The surface covered by this 69-residue minibinder centred on a histidine-rich helix of its target, a DinB family protein from Alicyclobacillus, and extended to the target's N-terminal segment and nearby loops.

Target sequence: MASKFFNDDEYERLPQQLADAVQGLSRQQLQRRPAPGKWSILEIVSHIEDHVIAQAFRIRKMVSEEAAQLPSVDQDAWVTHLNANERDPEEMLQTIRAVNRSNATLLSRLGPDDWETTALNPKGETVRLTSVVQGFVAHILHHVDQIQQLAKSSEVR

Starting binder: MAFRFFRNDEDFRDFLRDYARRFLRSLRESLENGDSREEIEAKLERFVAAMEYFRQEYSSSDGSSARFQ

Predicted complex (target, then binder):
């Protein structure tokens, strides 16, 4: 059941939407960078995996610790240094599914007071749990849309 | 280094456009389905929460605080 804080159905469907977006694409379609400085579909999937892992850490700190401080992440460095274009997309999808399910289960058990909990971001600003969660959902859906557009542009012959 | 969800200003602008379109579609569907006032207000609250997060993430990446007008 959706609330003002959390829509569990939307959250739980994110990995399948991602899997559907990459289904049937060839290795060449997955690895193609559309322009200099733009990620391939595999790099975007790797970025989503990184984000899901970082989210798992953030939400657990927020619900378990008082005055939690959230770590910084250099997303471009992670994609670059972890050789995203050489990875197996199914391996990444399996990780995304497992960690996202663990996060969704945790979030679904939270009461209204839990959703008002806060932490400090790396710059020392106060962020609320519901904002962290809803920002994550919006960001993943944006990347799913991005993947779908890249897949359409690579369909030839 | 500072945490960033967006690689550059182009990515941020594309995100905002796409997210606004997705949200507007969702609102139209709610109205067409006859969703209750409470369901629509909850959807608006979740939208506001996401926008606040992106405002904080975008602002903190340049190391300054700016008022949004």
């Amino acid at each position: 059941m959706a609330s003002k804080f959390f829509n569990d159905d939307e959250y739980e469907r994110l990995p399948q939407q991602l899997a559907d977006a990459v289904q049937g694409l060839s290795r060449q379609q997955l690895q193609r960078r559309p322009a200099p400085g733009k990620w391939s579909i595999l790099e975007i999937v790797s970025h989503i995996e990184d984000h899901v892992i970082a989210q798992a850490f953030r939400i657990r700190k927020m619900v378990s610790e008082e005055a939690a401080q959230l770590p910084s992440v250099d997303q471009d460095a992670w994609v670059t240094h972890l050789n995203a274009n050489e990875r197996d997309p199914e391996e990444m999808l399996q990780t995304i599914r497992a960690v996202n399910r663990s996060n969704a289960t945790l979030l679904s058990r939270l009461g209204p007071d839990d959703w008002e909990t806060t932490a400090l971001n790396p710059k020392g600003e106060t962020v609320r749990l519901t904002s962290v969660v809803q920002g994550f959902v919006a960001h993943i859906l944006h990347h799913v849309d991005q993947i779908q557009q890249l897949a359409k542009s690579s369909e030839v012959r | 280094m500072a945490f960033r969800f967006f690689r550059n200003d182009e990515d941020f602008r594309d995100f905002l456009r796409d997210y606004a379109r997705r949200f507007l579609r969702s609102l139209r569907e709610s109205l067409e389905n006859g969703d209750s006032r409470e369901e629509i207000e909850a959807k608006l609250e979740r939208f506001v929460a996401a926008m606040e997060y992106f405002r904080q993430e975008y602002s903190s990446s340049d190391g300054s605080s700016a008022r949004f007008q």

All structures and binding effects here were predicted by computation, and none was measured in a lab. Each variant was made from the parent, meaning the best design up to that point, and all mutations were in the binder.

### Variant 1: F3→D, D18→P

Pairing F3→D in the N-terminal loop with D18→P in helix 1 left predicted binding about the same. D3 still lay against target S72 and also reached V73, while position 18 went from grazing target H142 to grazing D145. Binder F5 lost its packing on target H51 without evident net cost.

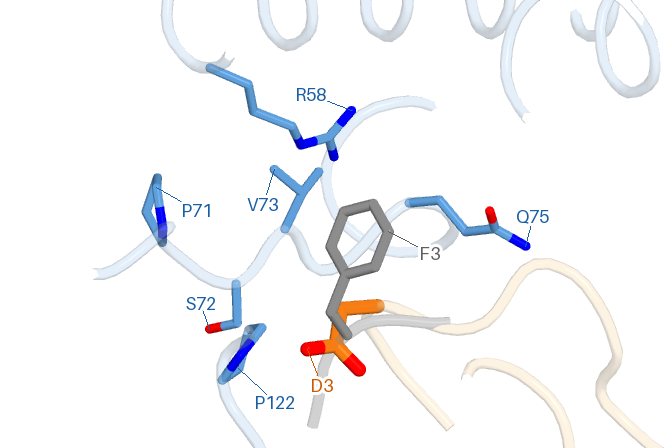
F3→D near target S72 and V73, with the old side chain gray, the new one orange and target residues blue. Only one of the repeated predictions is pictured each time, with dashes for its possible hydrogen bonds; the text goes by what most predictions agree on, which may be fewer bonds.

### Variant 2: R4→F, R7→K

The loop mutations R4→F and R7→K made little difference to the quality of the modelled interface. Position 4 traded a backbone hydrogen bond to target Q75 for packing on H139. K7 lost arginine's contacts with target G37, W39 and D76 and sat near the like-charged K38. The pose shifted, and gains may have offset losses.

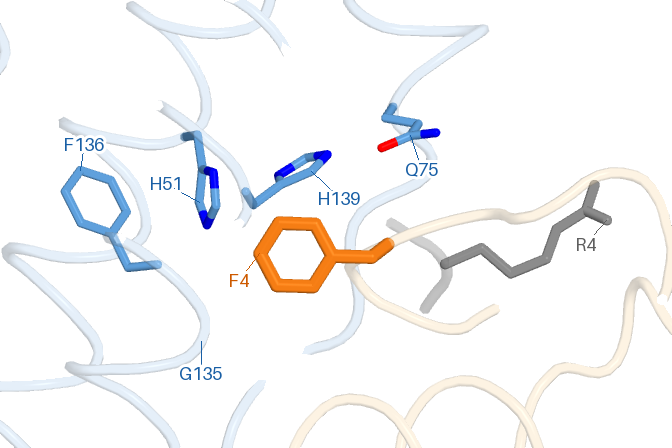
R4→F with target H51, Q75 and H139.

### Variant 3: F3→M, S60→P

Predicted binding held steady with F3→M in the loop and S60→P in helix 2. The old residues had touched target S72 and K123, respectively, and neither replacement found a stable partner. Binder Y53 gained contact with target R58, possibly compensating.

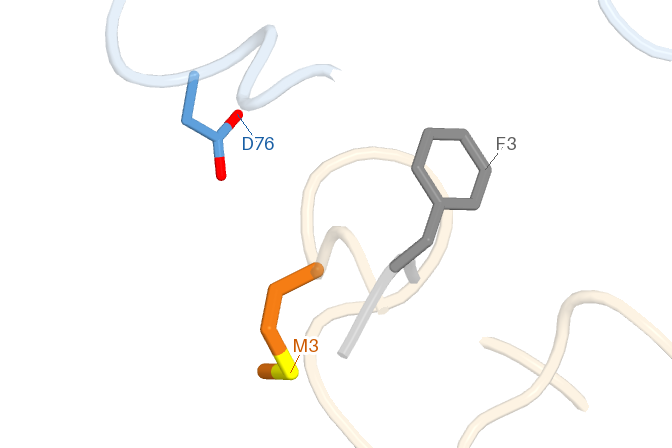
F3→M with target D76, the old binder overlaid on the new pose.

### Variant 4: F5→D, D11→E

F5→D in the loop and D11→E in helix 1 were together predicted to leave binding largely unchanged. In a shifted pose, position 5 left target H51 and H139 and hydrogen-bonded to H143 and Q146, so polar contacts may have substituted for aromatic packing. Position 11 stayed peripheral.

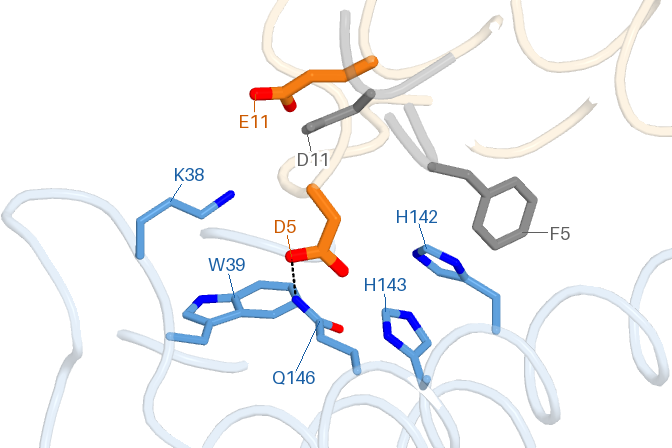
F5→D and D11→E with target K38, H143 and Q146, the old binder overlaid on the new pose.

### Variant 5: R46→M

R46→M in helix 2 was predicted to weaken binding. Methionine still packed against target K4, F5, F6 and Q134, but lost the contact with N7 and the hydrogen bond to the S3 backbone, and the pose moved. Arginine's polar tip probably secured this target segment in a way that a nonpolar chain could not.

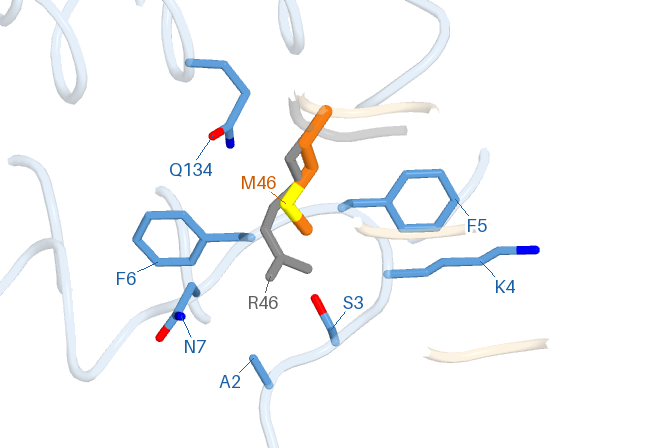
R46→M beside target S3 through N7 and Q134.

### Variant 6: R7→K

On its own, R7→K had no appreciable effect on predicted binding. Arginine had hydrogen-bonded to the target's G37 backbone, rested on W39 and formed a salt bridge with D76, whereas lysine only brushed G37. Those loop contacts apparently contributed little.

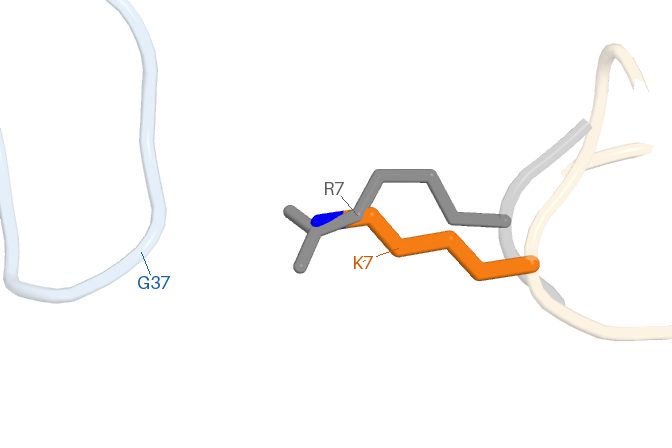
R7→K near target G37, the old binder overlaid on the new pose.

### Variant 7: Y19→L, F47→Y

With Y19→L in helix 1 and F47→Y in helix 2, the modelled interface improved, and this became the parent. L19 touched target A138 more lightly than tyrosine had, and position 47 had no consistent target contact before or after. The contacts did not explain the gain, and neither mutation was tested alone.

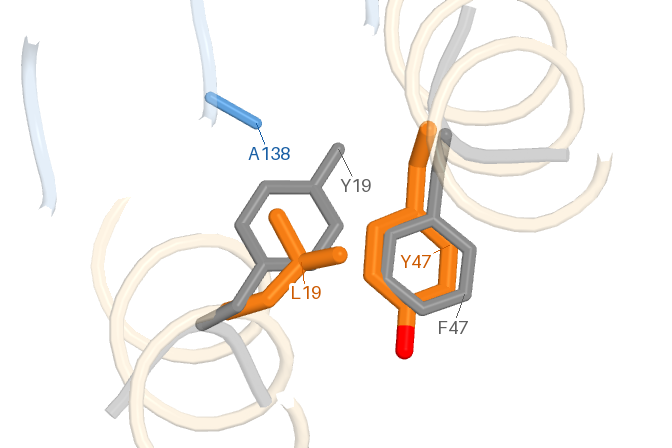
Y19→L and F47→Y with target A138.

### Variant 8: R7→K, F15→Y

Combining R7→K with F15→Y in helix 1 was predicted to strengthen binding, and both were carried forward. Position 7 kept its hydrogen bond to the target's G37 backbone. F15 had rested on target A138 and H142, while Y15 lay against H139 and H142 and hydrogen-bonded to H143.

Tyrosine can offer histidines both a ring and a hydroxyl. Since R7→K alone had been neutral, Y15 seemed the likelier contributor, although that test used an earlier parent.

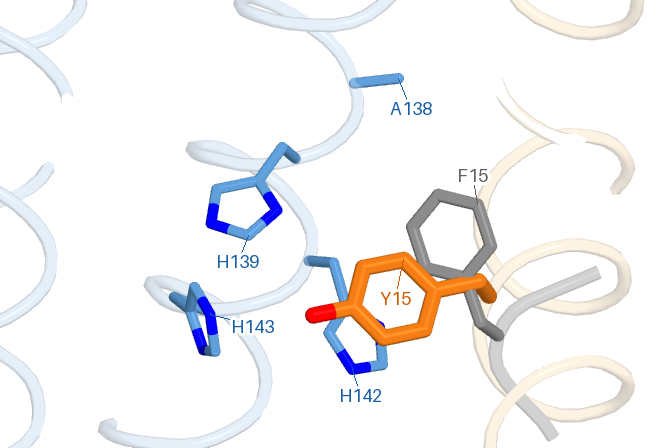
F15→Y among target A138, H139, H142 and H143.

### Variant 9: R21→K, A49→D

R21→K in helix 1 plus A49→D in helix 2 was predicted to diminish binding. K21 lost arginine's salt bridge to target D145, although binder R22 regained its own. D49 kept alanine's contacts and added a salt bridge to target R128 and a hydrogen bond to T130. Losing R21 or partly burying a charge may have outweighed these additions.

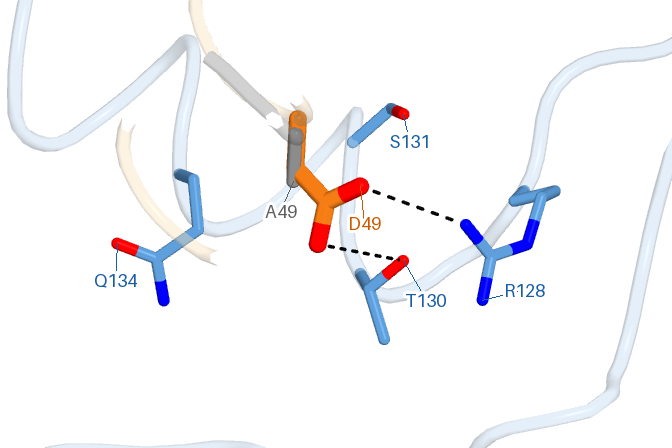
A49→D with target R128, T130, S131 and Q134.

### Variant 10: Y53→F

Y53→F in helix 2 was predicted to boost binding, giving a new parent. The ring stayed on target S131, V132 and G135, and a backbone hydrogen bond to S131 appeared. Elsewhere, binder R22 paired with target D145, and binder S60 gained a backbone hydrogen bond to target K123. Removing the hydroxyl may have let the helix settle better on this patch.

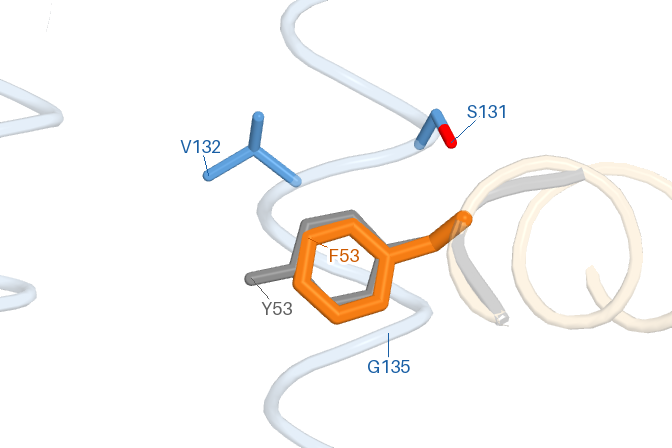
Y53→F against target S131, V132 and G135.

### Variant 11: D11→E, D18→L

After D11→E and D18→L, both in helix 1, the modelled interface deteriorated. E11 only skimmed target K38. L18 packed against target H142 and D145 but gave up aspartate's hydrogen bond to H142. The pose shifted, and binder Y15 and R22 lost their polar links to target H143 and D145, respectively.

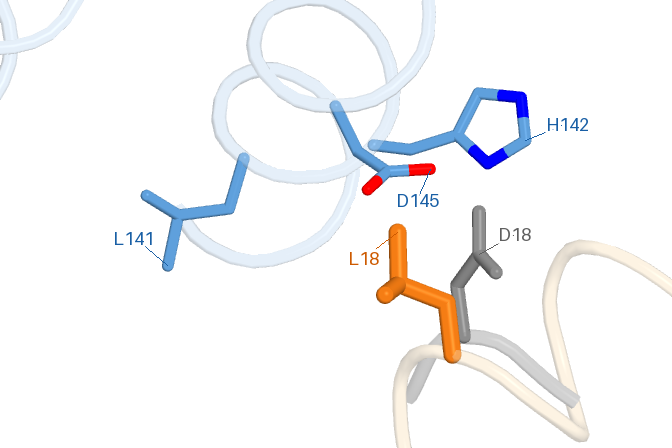
D18→L with target L141, H142 and D145.

### Variant 12: D18→L

D18→L alone was predicted to weaken binding greatly. Leucine made only glancing contact with target H142 and D145, and the same polar links to H142, H143 and D145 disappeared. Despite sitting near a like charge, D18 seemed to support this network. Its replacement had been tolerated in variant 1, perhaps because its hydrogen bond had not yet formed.

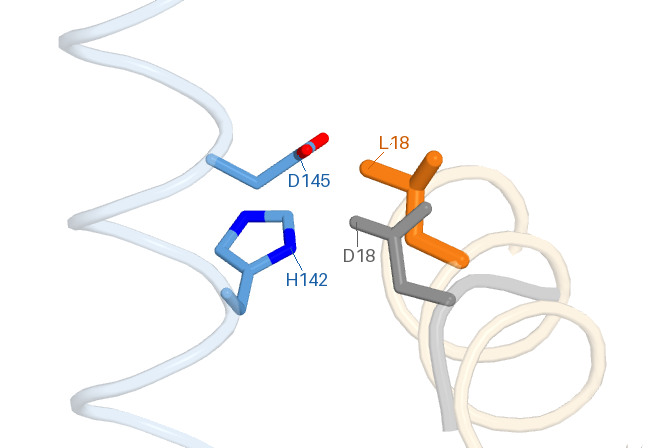
D18→L beside target H142 and D145.

### Variant 13: F5→D, R37→L

F5→D with R37→L in helix 2 diminished predicted binding. Phenylalanine's packing on target H139 gave way to faint contacts, while position 37 stayed off the interface. Because F5→D was tolerated in another pairing, the loss could not be pinned on it.

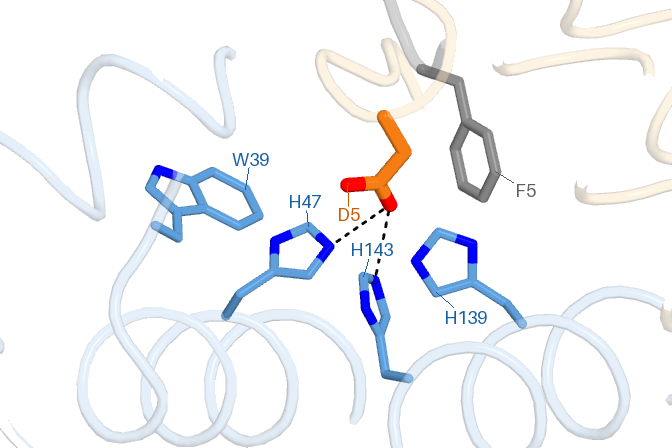
F5→D with target W39, H47, H139 and H143, the old binder overlaid on the new pose.

### Variant 14: D14→E, M51→L

With D14→E in helix 1 and M51→L in helix 2, the modelled interface was about as good as before, so the parent stayed. The longer glutamate leaned on target H142, which aspartate had hardly reached. Neither residue at position 51 engaged the target steadily.

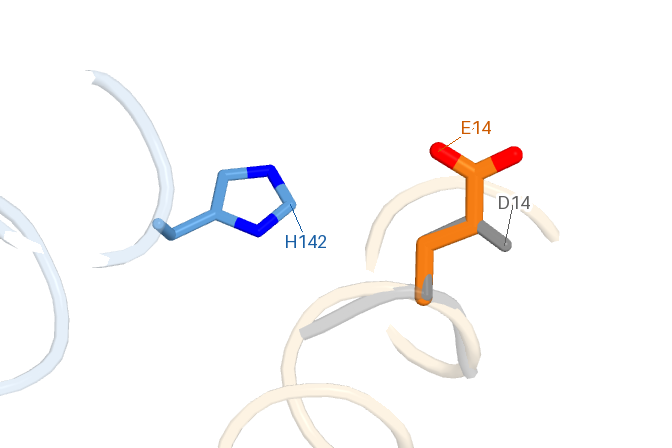
D14→E beside target H142.

### Variant 15: S65→R

S65→R in the C-terminal loop left predicted binding essentially unchanged. Neither side chain held a target contact, so the added charge apparently had no partner there.

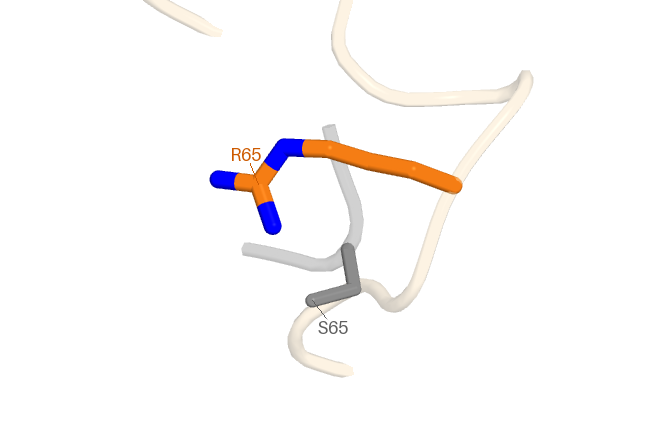
S65→R, the old binder overlaid on the new pose, with no target residue close enough to draw.

### Variant 16: R4→I, F5→D

The adjacent mutations R4→I and F5→D were predicted to be roughly neutral for binding. I4 took over the packing on target H139, while D5 moved to target Q75 and made a backbone hydrogen bond, close to the like-charged D74. The loop appeared to adapt by swapping partners.

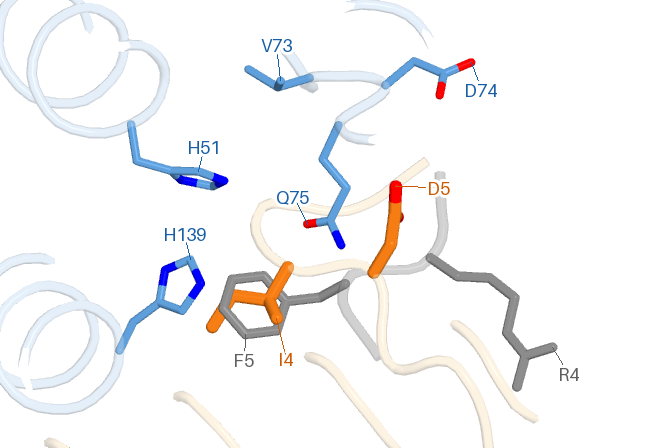
R4→I and F5→D with target D74, Q75 and H139.

### Variant 17: M1→A, A42→L

M1→A at the N-terminus and A42→L in helix 2 together weakened predicted binding. Position 1 had no lasting target contact in either form. L42 kept alanine's contact with target K4 and added S3. Crowding was possible, but the contacts gave no clear explanation.

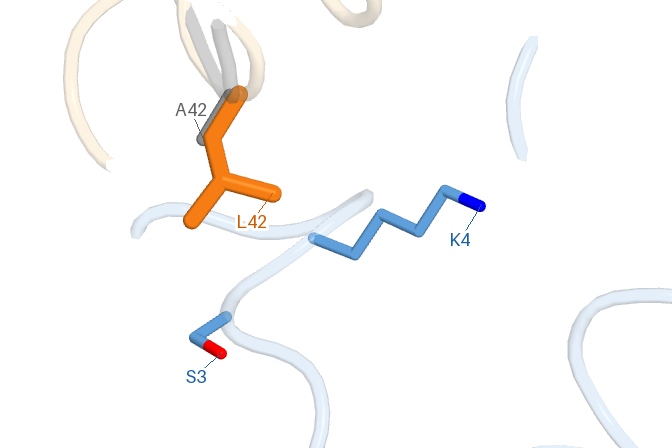
A42→L against target S3 and K4.

### Variant 18: E45→R, F68→L

When E45→R in helix 2 was paired with F68→L in the C-terminal loop, the modelled interface deteriorated. R45 still lay against target K4 but brought a positive charge beside it, plausibly causing repulsion. L68 lost a light touch on target D76, and the two effects were not separated.

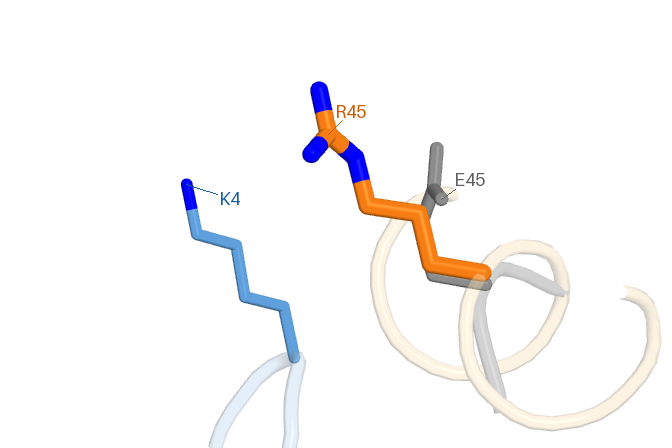
E45→R next to target K4.

### What the target wants

The best design was variant 10, carrying R7→K, F15→Y, Y19→L, F47→Y and Y53→F. It was predicted to bind far better than the starting binder, with a confidently modelled interface.

Its sequence: MAFRFFKNDEDFRDYLRDLARRFLRSLRESLENGDSREEIEAKLERYVAAMEFFRQEYSSSDGSSARFQ

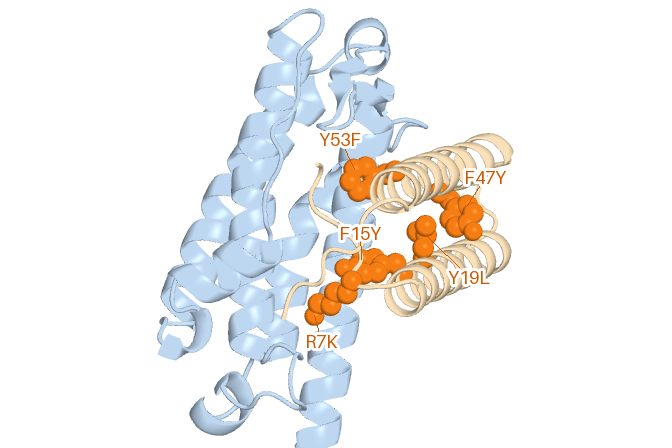
The whole final complex, with the target pale blue, the binder pale orange and side chains that differ from the start as orange spheres.

On binder helix 1, the predictions favored polar partners for the target's histidine-rich helix: tyrosine at 15 for target H139 and H143, aspartate at 18 for H142, and arginine at 22 for D145 and the A138 backbone. On helix 2, they favored arginine at 46 against the target's N-terminal segment and phenylalanine at 53 over target S131, V132 and G135. Binder L19 and Y47 were favored as a pair, for unclear reasons, while the N-terminal loop tolerated many changes.

The clearest things to avoid, by these predictions, were nonpolar replacements for binder D18 and R46. Less certain evidence from paired mutations favored keeping binder positions 42 and 49 small, retaining R21, and placing no positive charge at 45 beside target K4.